The target was an esterase from Bacteroidota, and the sequence used may be one domain of it.

Target sequence: MNALCQNTLVSHLGIKVTHLAEGEVLATMPVDDRTRQPMGFLHGGASLAFAETVASIGSLLITDLEAYDIFGTQVSGNHLRSVRSGEVYARASLLHKGRSSHLWDCTISDPRGKLIASIRVVITIVKKR

Starting nanobody, numbered sequentially along the chain: QVQLVESGGGLVQAGDSLRLSCAASGRTDSLGAVAWFRQAPGKEREFVAAILLVNDRAYYADSVRGRFTISKDNAKNTVNLRMNSLKSEDTAIYYCAAVPLENFSLGPRPRDYDYWGQGTQVTVSS

In silico complex, binder last:
Amino acid sequence: MNALCQNTLVSHLGIKVTHLAEGEVLATMPVDDRTRQPMGFLHGGASLAFAETVASIGSLLITDLEAYDIFGTQVSGNHLRSVRSGEVYARASLLHKGRSSHLWDCTISDPRGKLIASIRVVITIVKKR
Amino acid sequence: QVQLVESGGGLVQAGDSLRLSCAASGRTDSLGAVAWFRQAPGKEREFVAAILLVNDRAYYADSVRGRFTISKDNAKNTVNLRMNSLKSEDTAIYYCAAVPLENFSLGPRPRDYDYWGQGTQVTVSS
Repeated sequence: MNALCQNTLVSHLGIKVTHLAEGEVLATMPVDDRTRQPMGFLHGGASLAFAETVASIGSLLITDLEAYDIFGTQVSGNHLRSVRSGEVYARASLLHKGRSSHLWDCTISDPRGKLIASIRVVITIVKKR
Repeated sequence: QVQLVESGGGLVQAGDSLRLSCAASGRTDSLGAVAWFRQAPGKEREFVAAILLVNDRAYYADSVRGRFTISKDNAKNTVNLRMNSLKSEDTAIYYCAAVPLENFSLGPRPRDYDYWGQGTQVTVSS
């Protein structure tokens, strides 16, 4: 049994899952020294890592990890609004559950619900040897 | 704020079956996963089985797959481990462990779990 991004990504970025269901994952991530870029704003790369982490957790829930490994293979996003402090909120929604891939739509919002980033994540499902 | 208490351990003969229960109390509505670990004398705790509480998906160590079954009883707030075809190498202290949803992880390592019971002894004799 193995989950690809389990402890390392969650603990390093401070990601906390607040809701876990098939096809939907909600989580928070702090905006602090772990996630800021040098100018003091939430790093766009941290937002991408956040989305990939949350989508990977979603795919973990719906995949038989005794038979399959999962990998984030594409993360593409638009960064729409900057934020300097507090927390950001991710909502990952499953758009397509394929035999060899899952497509997730992930939105990242601030506490007021304003859209910070819009991100698509592809999780590839590979049979174990 | 979660307490886990194991029960159902005992002395059995090889080939017998045994059912362990893990009773959870406290703020149990926020748990993401529950697992069983075991520790034989002189060895590290090892993963036995885990269950995801949202959809009852179960995972097993290779050494117990096909013989052990993990399940939950929502009415009693218990997670059970039914152990069939017991072998002498199954002798160990069995621990229940749990992780809250906010720290969610699903893995085979003891550090993946935040809450632990005190353990129940299972002894399998020939």

Every structure and every effect on binding described here was computed, by modelling each complex and scoring the interface it formed, and none was measured.

The first step combined three substitutions, L52M+R57H+P108M, two in CDR2 and one in CDR3. Predicted affinity decreased greatly, and the starting design remained the parent. There, the binder's Leu52 had packed against the target's Leu61, the side chain of Arg57 had hydrogen-bonded to the backbone of that same leucine, and Pro108 had only grazed the target's Met1. With all three changed, the model no longer placed the binder with confidence, so no new contacts could be read. Methionine is nonpolar like leucine, whereas histidine is shorter than arginine and less reliably charged. The loss of the arginine may therefore have mattered, but the step could not separate the three.

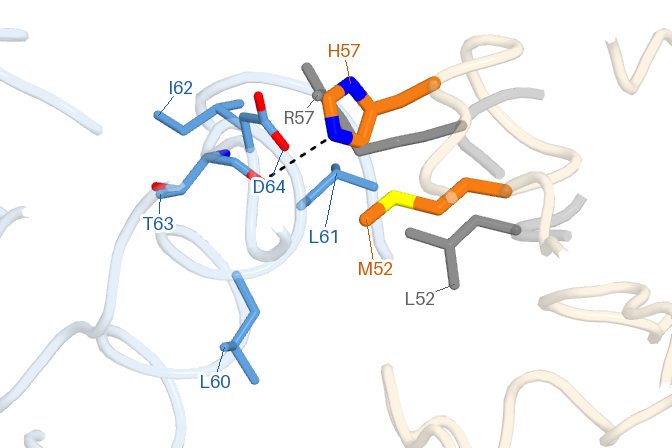
L52M and R57H, with the old side chains in gray, the new ones in orange and the target's Leu60, Leu61, Ile62, Thr63 and Asp64 in blue. Each close-up shows one of several predicted models, with close polar atoms joined by dashes; only those that persist from model to model count as bonds in the text.

The second step made a single substitution in CDR3, R109G. It decreased predicted affinity, though less drastically, and was not kept. In the parent, Arg109 had come only lightly against the target's Asn7, and the glycine variant gave no dependable placement. So slight a contact does not explain the loss.

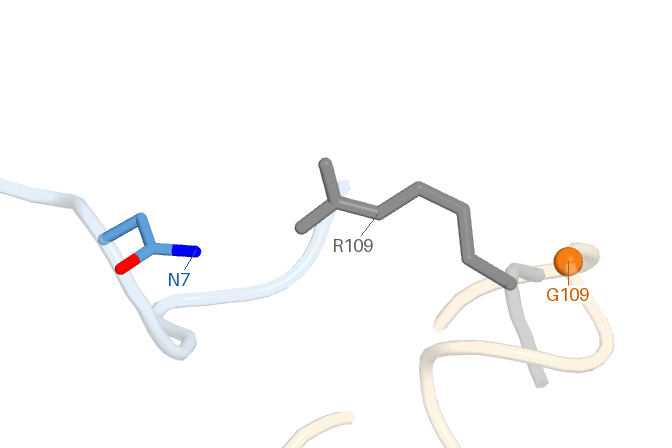
Close-up of R109G beside the target's Asn7.

In the third step, L101S replaced a CDR3 leucine with serine. A large decrease in predicted affinity followed, and the parent stayed as it was. The binder's Leu101 had packed on the target's Val17 and Leu20, two nonpolar side chains, and that packing could not be recovered in any trustworthy model of the variant. Serine is small and polar, so it was probably a poor substitute for leucine against such a surface. As the only change made, it could be held responsible for the result.

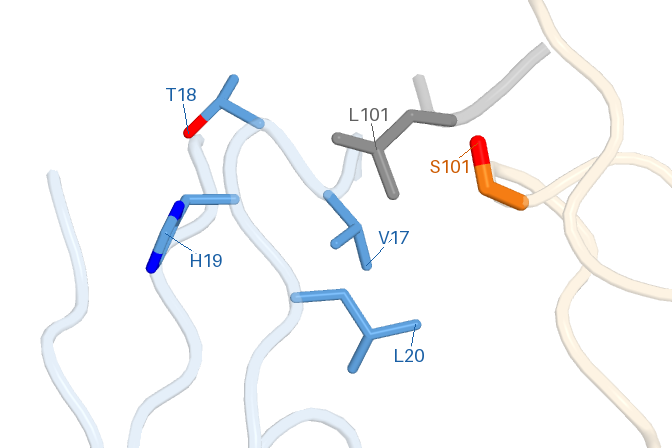
Close-up of L101S, with the target's Val17, Thr18, His19 and Leu20.

The fourth step, G32A, altered CDR1 at a position with no steady contact to the target. Predicted affinity increased, and the alanine was carried forward into a new parent. Residue 32 still made no steady contact afterwards. The one recorded gain lay elsewhere, where the binder's Leu101 now also packed on the target's Thr18. That is a modest change, and the contacts alone do not account for the improvement.

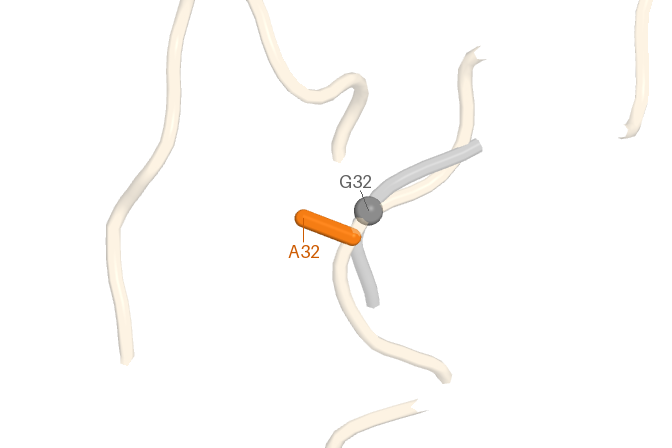
Close-up of G32A, where no target residue is near enough to be drawn.

Next came R57E+E102I, one substitution in CDR2 and one in CDR3. Predicted affinity fell steeply, and neither was retained. In the new parent, Arg57 had lightly touched the target's Leu61, Ile62, Thr63 and Asp64, while Glu102 had brushed Ile15, Lys16 and Val17. The variant had no reliable pose. Glutamate at position 57 would put a negative charge near the target's Asp64, also negative, and this repulsion is a plausible cause. Even so, the simultaneous change at 102 left the blame unassigned.

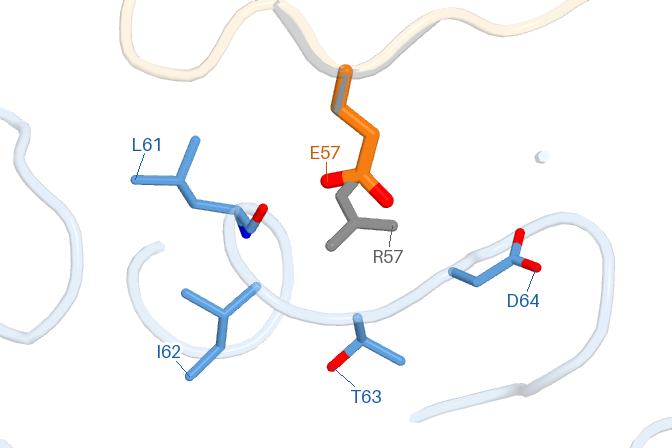
R57E laid onto the earlier design's pose, with the target's Leu61, Ile62, Thr63 and Asp64.

The sixth step was Y59A, in CDR2. Removing this tyrosine decreased predicted affinity, and the parent was unchanged. Tyr59 had packed on the target's Met1, Leu65 and Glu66, and its side chain had hydrogen-bonded to the backbone of Thr63 and Leu65. Alanine kept only a faint touch on Glu66. With neither an aromatic ring nor a polar group, it could probably replace neither kind of contact.

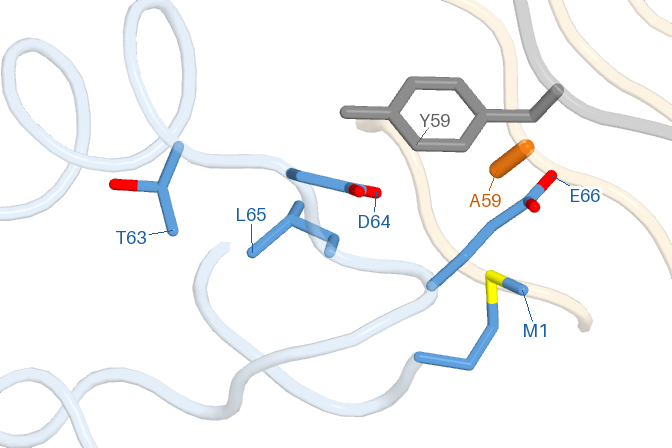
Close-up of Y59A, with the target's Met1, Thr63, Asp64, Leu65 and Glu66.

Position 59 changed again in the seventh step, R57G+Y59Q+D112N, which also altered a second CDR2 residue and one in CDR3. The predicted loss of affinity was large, and all three substitutions were dropped. Arg57 had skimmed the stretch from Leu61 to Asp64 on the target, Tyr59 had made the packing and hydrogen bonds just described, and Asp112 had held no steady contact in this parent. None of the three replacements could be placed with confidence. Glutamine is polar but lacks the aromatic ring of tyrosine, and glycine has no side chain to stand in for arginine. Either shortfall could have contributed, and their shares remained unknown.

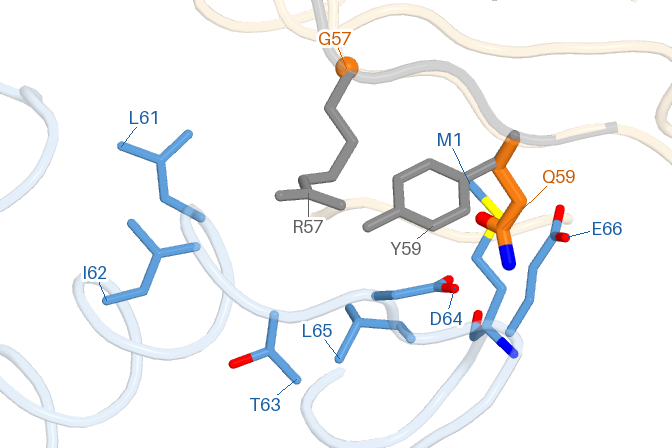
Y59Q and R57G laid onto the earlier design's pose, with the target's Met1, Leu61, Ile62, Thr63, Asp64, Leu65 and Glu66.

The eighth step, L101I+E102A+P108G, made three substitutions within CDR3. Together they increased predicted affinity, and all three passed into the new parent. Leu101 had packed on the target's Val17, Thr18, His19 and Leu20; Ile101 kept the contacts with Val17 and Leu20. Ala102 rested as lightly on Ile15, Lys16 and Val17 as Glu102 had. Pro108 had packed on Met1, while Gly108 only skimmed Met1, Asn2 and Ala3. Elsewhere in the loop, the binder's Leu106 gained a backbone-to-backbone hydrogen bond with the target's Cys5, and Arg109 now packed on Gln6. Isoleucine is as nonpolar as leucine and of equal size, which probably helped preserve the core of the contact at 101. Which substitution produced the gain could not be determined.

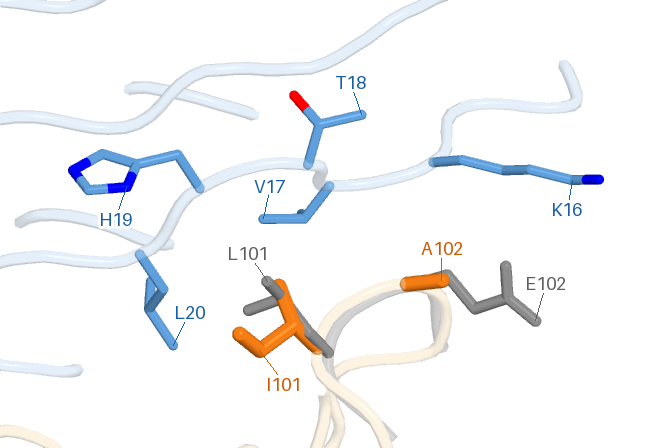
Close-up of L101I and E102A, with the target's Lys16, Val17, Thr18, His19 and Leu20.

A102K+F104H followed, again in CDR3. This pair caused a large decrease in predicted affinity and was set aside. Ala102 had sat lightly against the target's Ile15, Lys16 and Val17, and Phe104 had packed on Leu20 and Ile57. The variant yielded no confident arrangement. Histidine has a ring, but a smaller and more polar one than phenylalanine, and so was probably less at home between a leucine and an isoleucine. Lysine at 102 changed at the same time, however, and the result belongs to the pair.

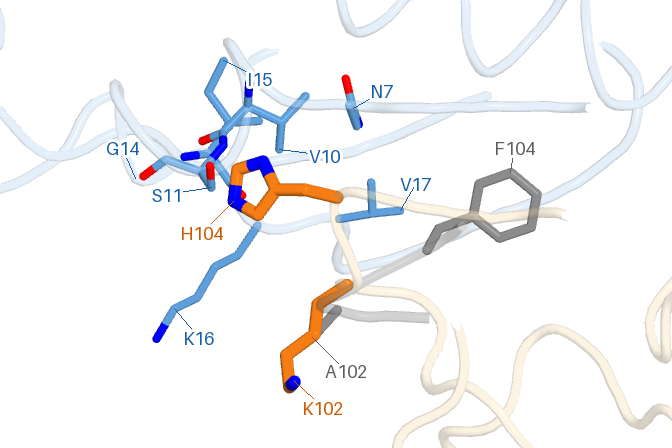
F104H and A102K laid onto the earlier design's pose, with the target's Asn7, Val10, Ser11, Gly14, Ile15, Lys16 and Val17.

The tenth step paired a CDR1 substitution with one in CDR3, A33V+S105N. Predicted affinity increased, and both residues entered the new parent. Position 33 had no steady contact with the target before or after. At 105, the serine side chain had hydrogen-bonded to the backbone of the target's Cys5, whereas asparagine merely brushed Cys5 and Asn7. The backbone bond between the binder's Leu106 and Cys5 disappeared as well. Against these losses, the binder's Phe104 now packed on the target's Leu61. This extra nonpolar contact may have helped, but the contacts as a whole do not clearly explain the gain, nor do they show which substitution earned it.

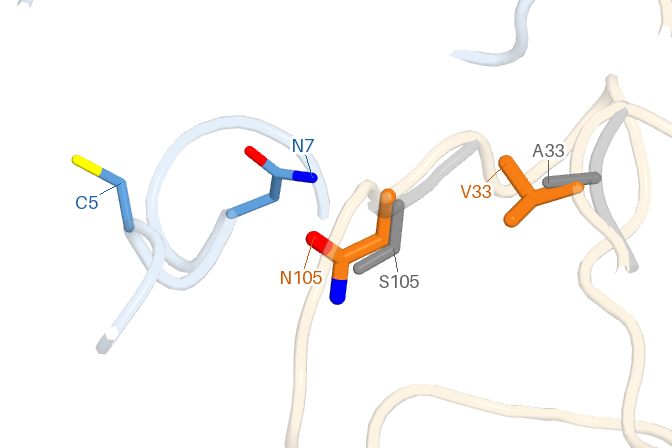
Close-up of S105N and A33V, with the target's Cys5 and Asn7.

The eleventh step tested F104M alone. Predicted affinity dropped sharply, and the parent kept its phenylalanine. In that parent, Phe104 had packed on the target's Leu20, Ile57 and Leu61, while its backbone had hydrogen-bonded to Asn7. No confident pose survived the change to methionine. Methionine is nonpolar but has no aromatic ring, which suggests that greasiness alone was not enough at this position.

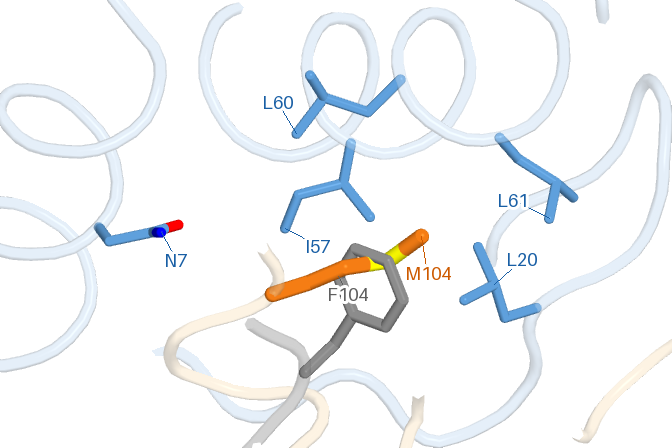
Close-up of F104M, with the target's Asn7, Leu20, Ile57, Leu60 and Leu61.

Three substitutions made up the next step, N55M+A102S+F104S, one in CDR2 and two in CDR3. They lowered predicted affinity by a large margin, and none was adopted. The side chain of Asn55 had hydrogen-bonded to the target's Glu22 and to the backbone of Leu61, and it had also packed on Glu22. Ala102 had shared a backbone-to-backbone hydrogen bond with Val17, and Phe104 had held the nonpolar contacts described above. The model could not settle the variant on the target. Methionine cannot replace the hydrogen bonds of asparagine, and serine offers little bulk in place of phenylalanine, so losses at both sites are plausible but were not separated.

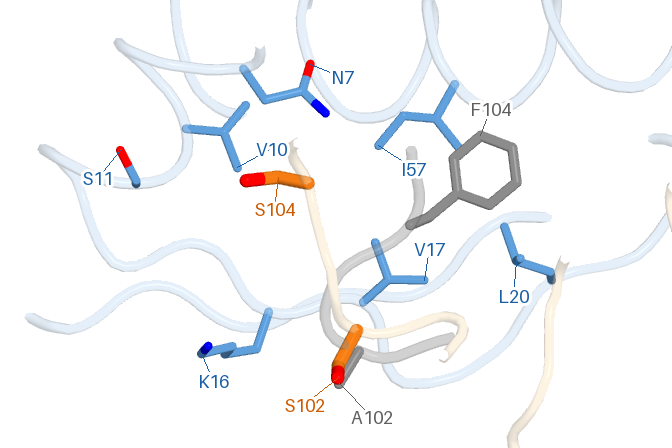
F104S and A102S laid onto the earlier design's pose, with the target's Asn7, Val10, Ser11, Lys16, Val17, Leu20 and Ile57.

The thirteenth step, Y59V+N105I, touched CDR2 and CDR3. It decreased predicted affinity, and the parent stood. Tyr59 had hydrogen-bonded through its side chain to the backbone of the target's Thr63 and Leu65 and had packed on Leu65 and Glu66. Valine only grazed the last two. Position 105 had little to lose, since Asn105 had lightly touched Cys5 and Asn7, and Ile105 still touched Asn7. Valine is smaller than tyrosine and cannot form side-chain hydrogen bonds, which probably explains the thinner contact at 59, although the other substitution may have played a part.

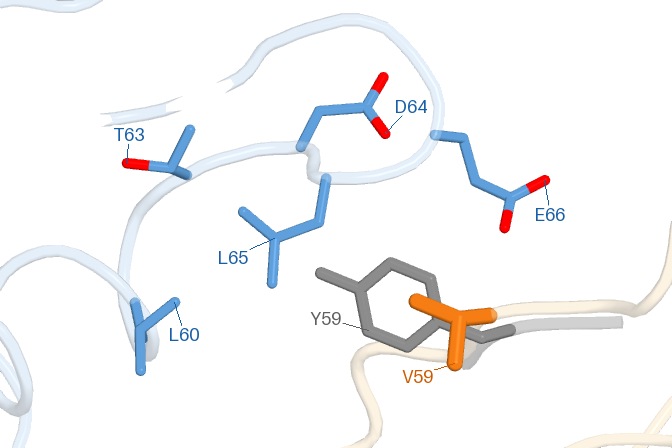
Close-up of Y59V, with the target's Leu60, Thr63, Asp64, Leu65 and Glu66.

L52V+F104M came next, in CDR2 and CDR3. The pair decreased predicted affinity and was not carried forward. Leu52 had packed on the target's Leu61, which the shorter valine barely reached. Met104 still packed on Leu20 and Ile57, but it lost Leu61 and the backbone hydrogen bond to Asn7. Arg57 also lost its bond to the backbone of Leu61, while the binder's Leu106 gained packing on Leu60. Contact around Leu61 had thus thinned from several sides, a likely contributor to the decrease. Why this pair fared less badly than F104M alone is not explained by the contacts.

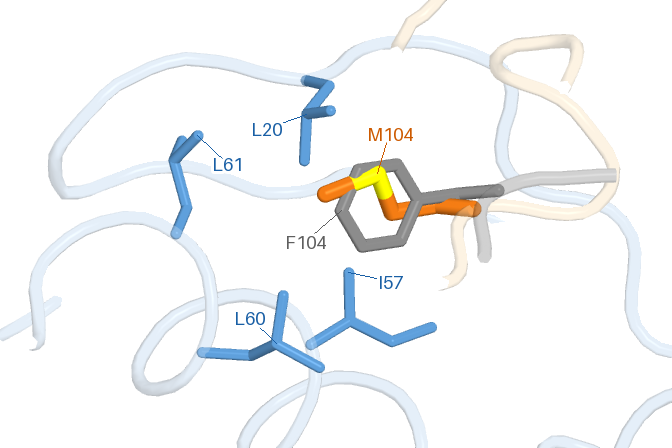
Close-up of F104M, with the target's Leu20, Ile57, Leu60 and Leu61.

In the fifteenth step, V54L+F104S, a CDR2 valine became leucine as serine replaced Phe104 in CDR3. Predicted affinity suffered a large decrease, and the parent was left intact. Val54 had packed on the target's Leu61, and Phe104 on Leu20, Ile57 and Leu61. Neither replacement could be located reliably. Leucine remains nonpolar, while serine is small and polar, so the change at 104 is the likelier source of trouble, though V54L was not tested by itself.

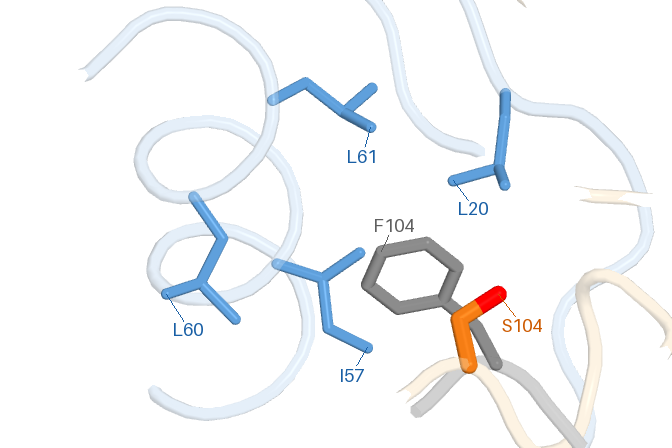
F104S laid onto the earlier design's pose, with the target's Leu20, Ile57, Leu60 and Leu61.

The sixteenth step, V54R+G107L+R109M, again included position 54, along with two CDR3 residues. It brought another large decrease in predicted affinity, and the parent was kept. Val54 had packed on the target's Leu61, while Gly107 and Arg109 had made only passing contact with Leu4 and Gln6, respectively. The variant had no pose worth trusting. Arginine would bring a charge to a spot where valine had met a nonpolar leucine, which may have been unfavorable, but three changes at once prevented a firm assignment.

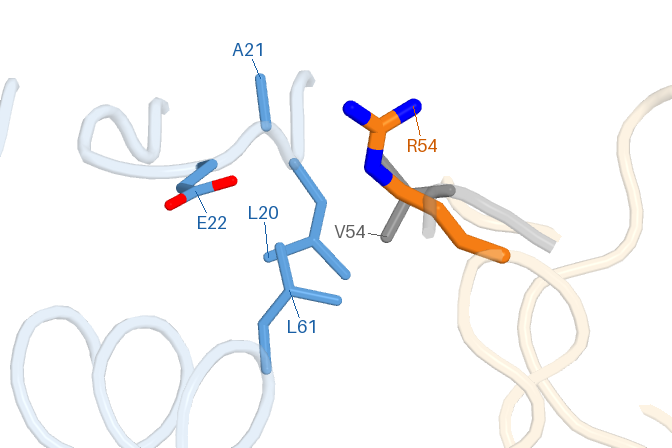
Close-up of V54R, with the target's Leu20, Ala21, Glu22 and Leu61.

The seventeenth step was L106I, in CDR3. Predicted affinity was essentially unchanged, and the parent was retained. Leu106 had lightly touched the target's Leu4 and Leu65, whereas Ile106 packed on Met1, Leu60 and Leu65. In exchange, Arg57 lost its hydrogen bond to the backbone of Leu61, and Phe104 lost its packing on that residue. These gains and losses may have offset one another.

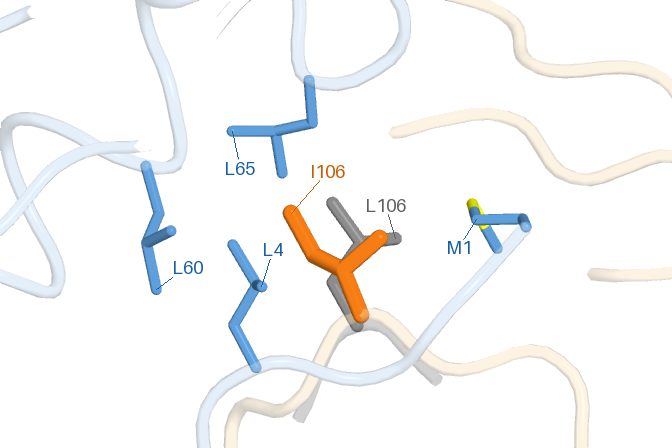
Close-up of L106I, with the target's Met1, Leu4, Leu60 and Leu65.

The eighteenth step returned to CDR3 with F104D. Predicted affinity decreased greatly, and the substitution was rejected. The parent's Phe104 had packed on the target's Leu20, Ile57 and Leu61, with its backbone bonded to Asn7, and the aspartate variant had no confident placement. A negatively charged side chain was probably ill suited to such nonpolar surroundings.

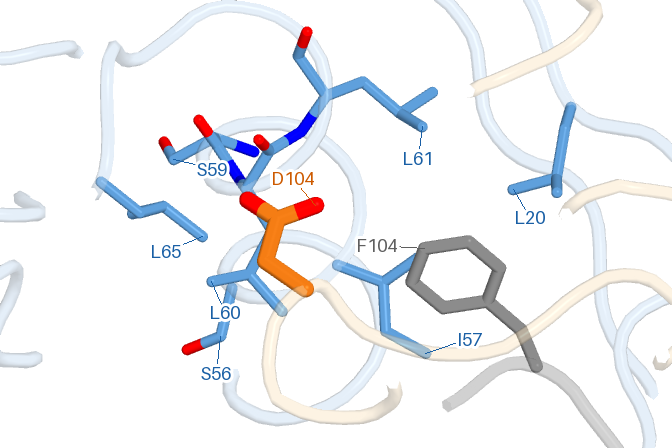
F104D laid onto the earlier design's pose, with the target's Leu20, Ser56, Ile57, Ser59, Leu60, Leu61 and Leu65.

The best design overall was therefore the parent established at the tenth step, carrying G32A+A33V+L101I+E102A+S105N+P108G. Its predicted affinity was far higher than that of the starting nanobody, and its modelled interface was moderately confident.

Final design: QVQLVESGGGLVQAGDSLRLSCAASGRTDSLAVVAWFRQAPGKEREFVAAILLVNDRAYYADSVRGRFTISKDNAKNTVNLRMNSLKSEDTAIYYCAAVPIANFNLGGRPRDYDYWGQGTQVTVSS

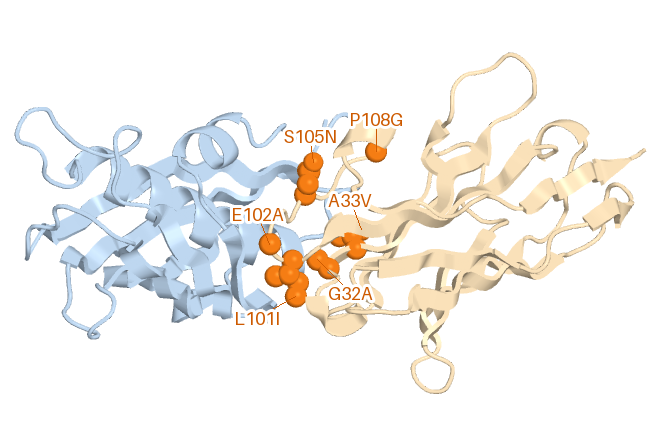
The whole final complex, with the target in pale blue, the binder in pale orange and the side chains that differ from the start as orange spheres.

Taken together, the predictions favor a binder that presents nonpolar side chains to the target's Val17, Leu20, Ile57 and Leu61, framed by polar contacts. Position 104 was the most demanding: they favor keeping phenylalanine, since methionine and aspartate each failed alone, and histidine and serine failed in combinations. Position 101 calls for a nonpolar side chain such as leucine or isoleucine, not serine. Position 59 favors tyrosine, which combines an aromatic ring with hydrogen bonding; alanine was worse alone, and glutamine and valine were worse in company.

Elsewhere the advice is more tentative. Leucine at 52 and valine at 54 suit Leu61, Asn55 suits Glu22, and Arg57 suits the backbone of Leu61, but every change at these positions was made alongside others. Negative charge at 57, close to Asp64, is best avoided. Arg65, which formed a salt bridge with the target's Glu66, was never varied, and keeping it is the cautious choice. Arg109 also seems worth keeping, although its contacts do not show why.

Alanine at 32 was favorable by itself. Alanine at 102, glycine at 108, valine at 33 and asparagine at 105 were favorable only as parts of combinations, while position 106 accepted leucine or isoleucine equally well.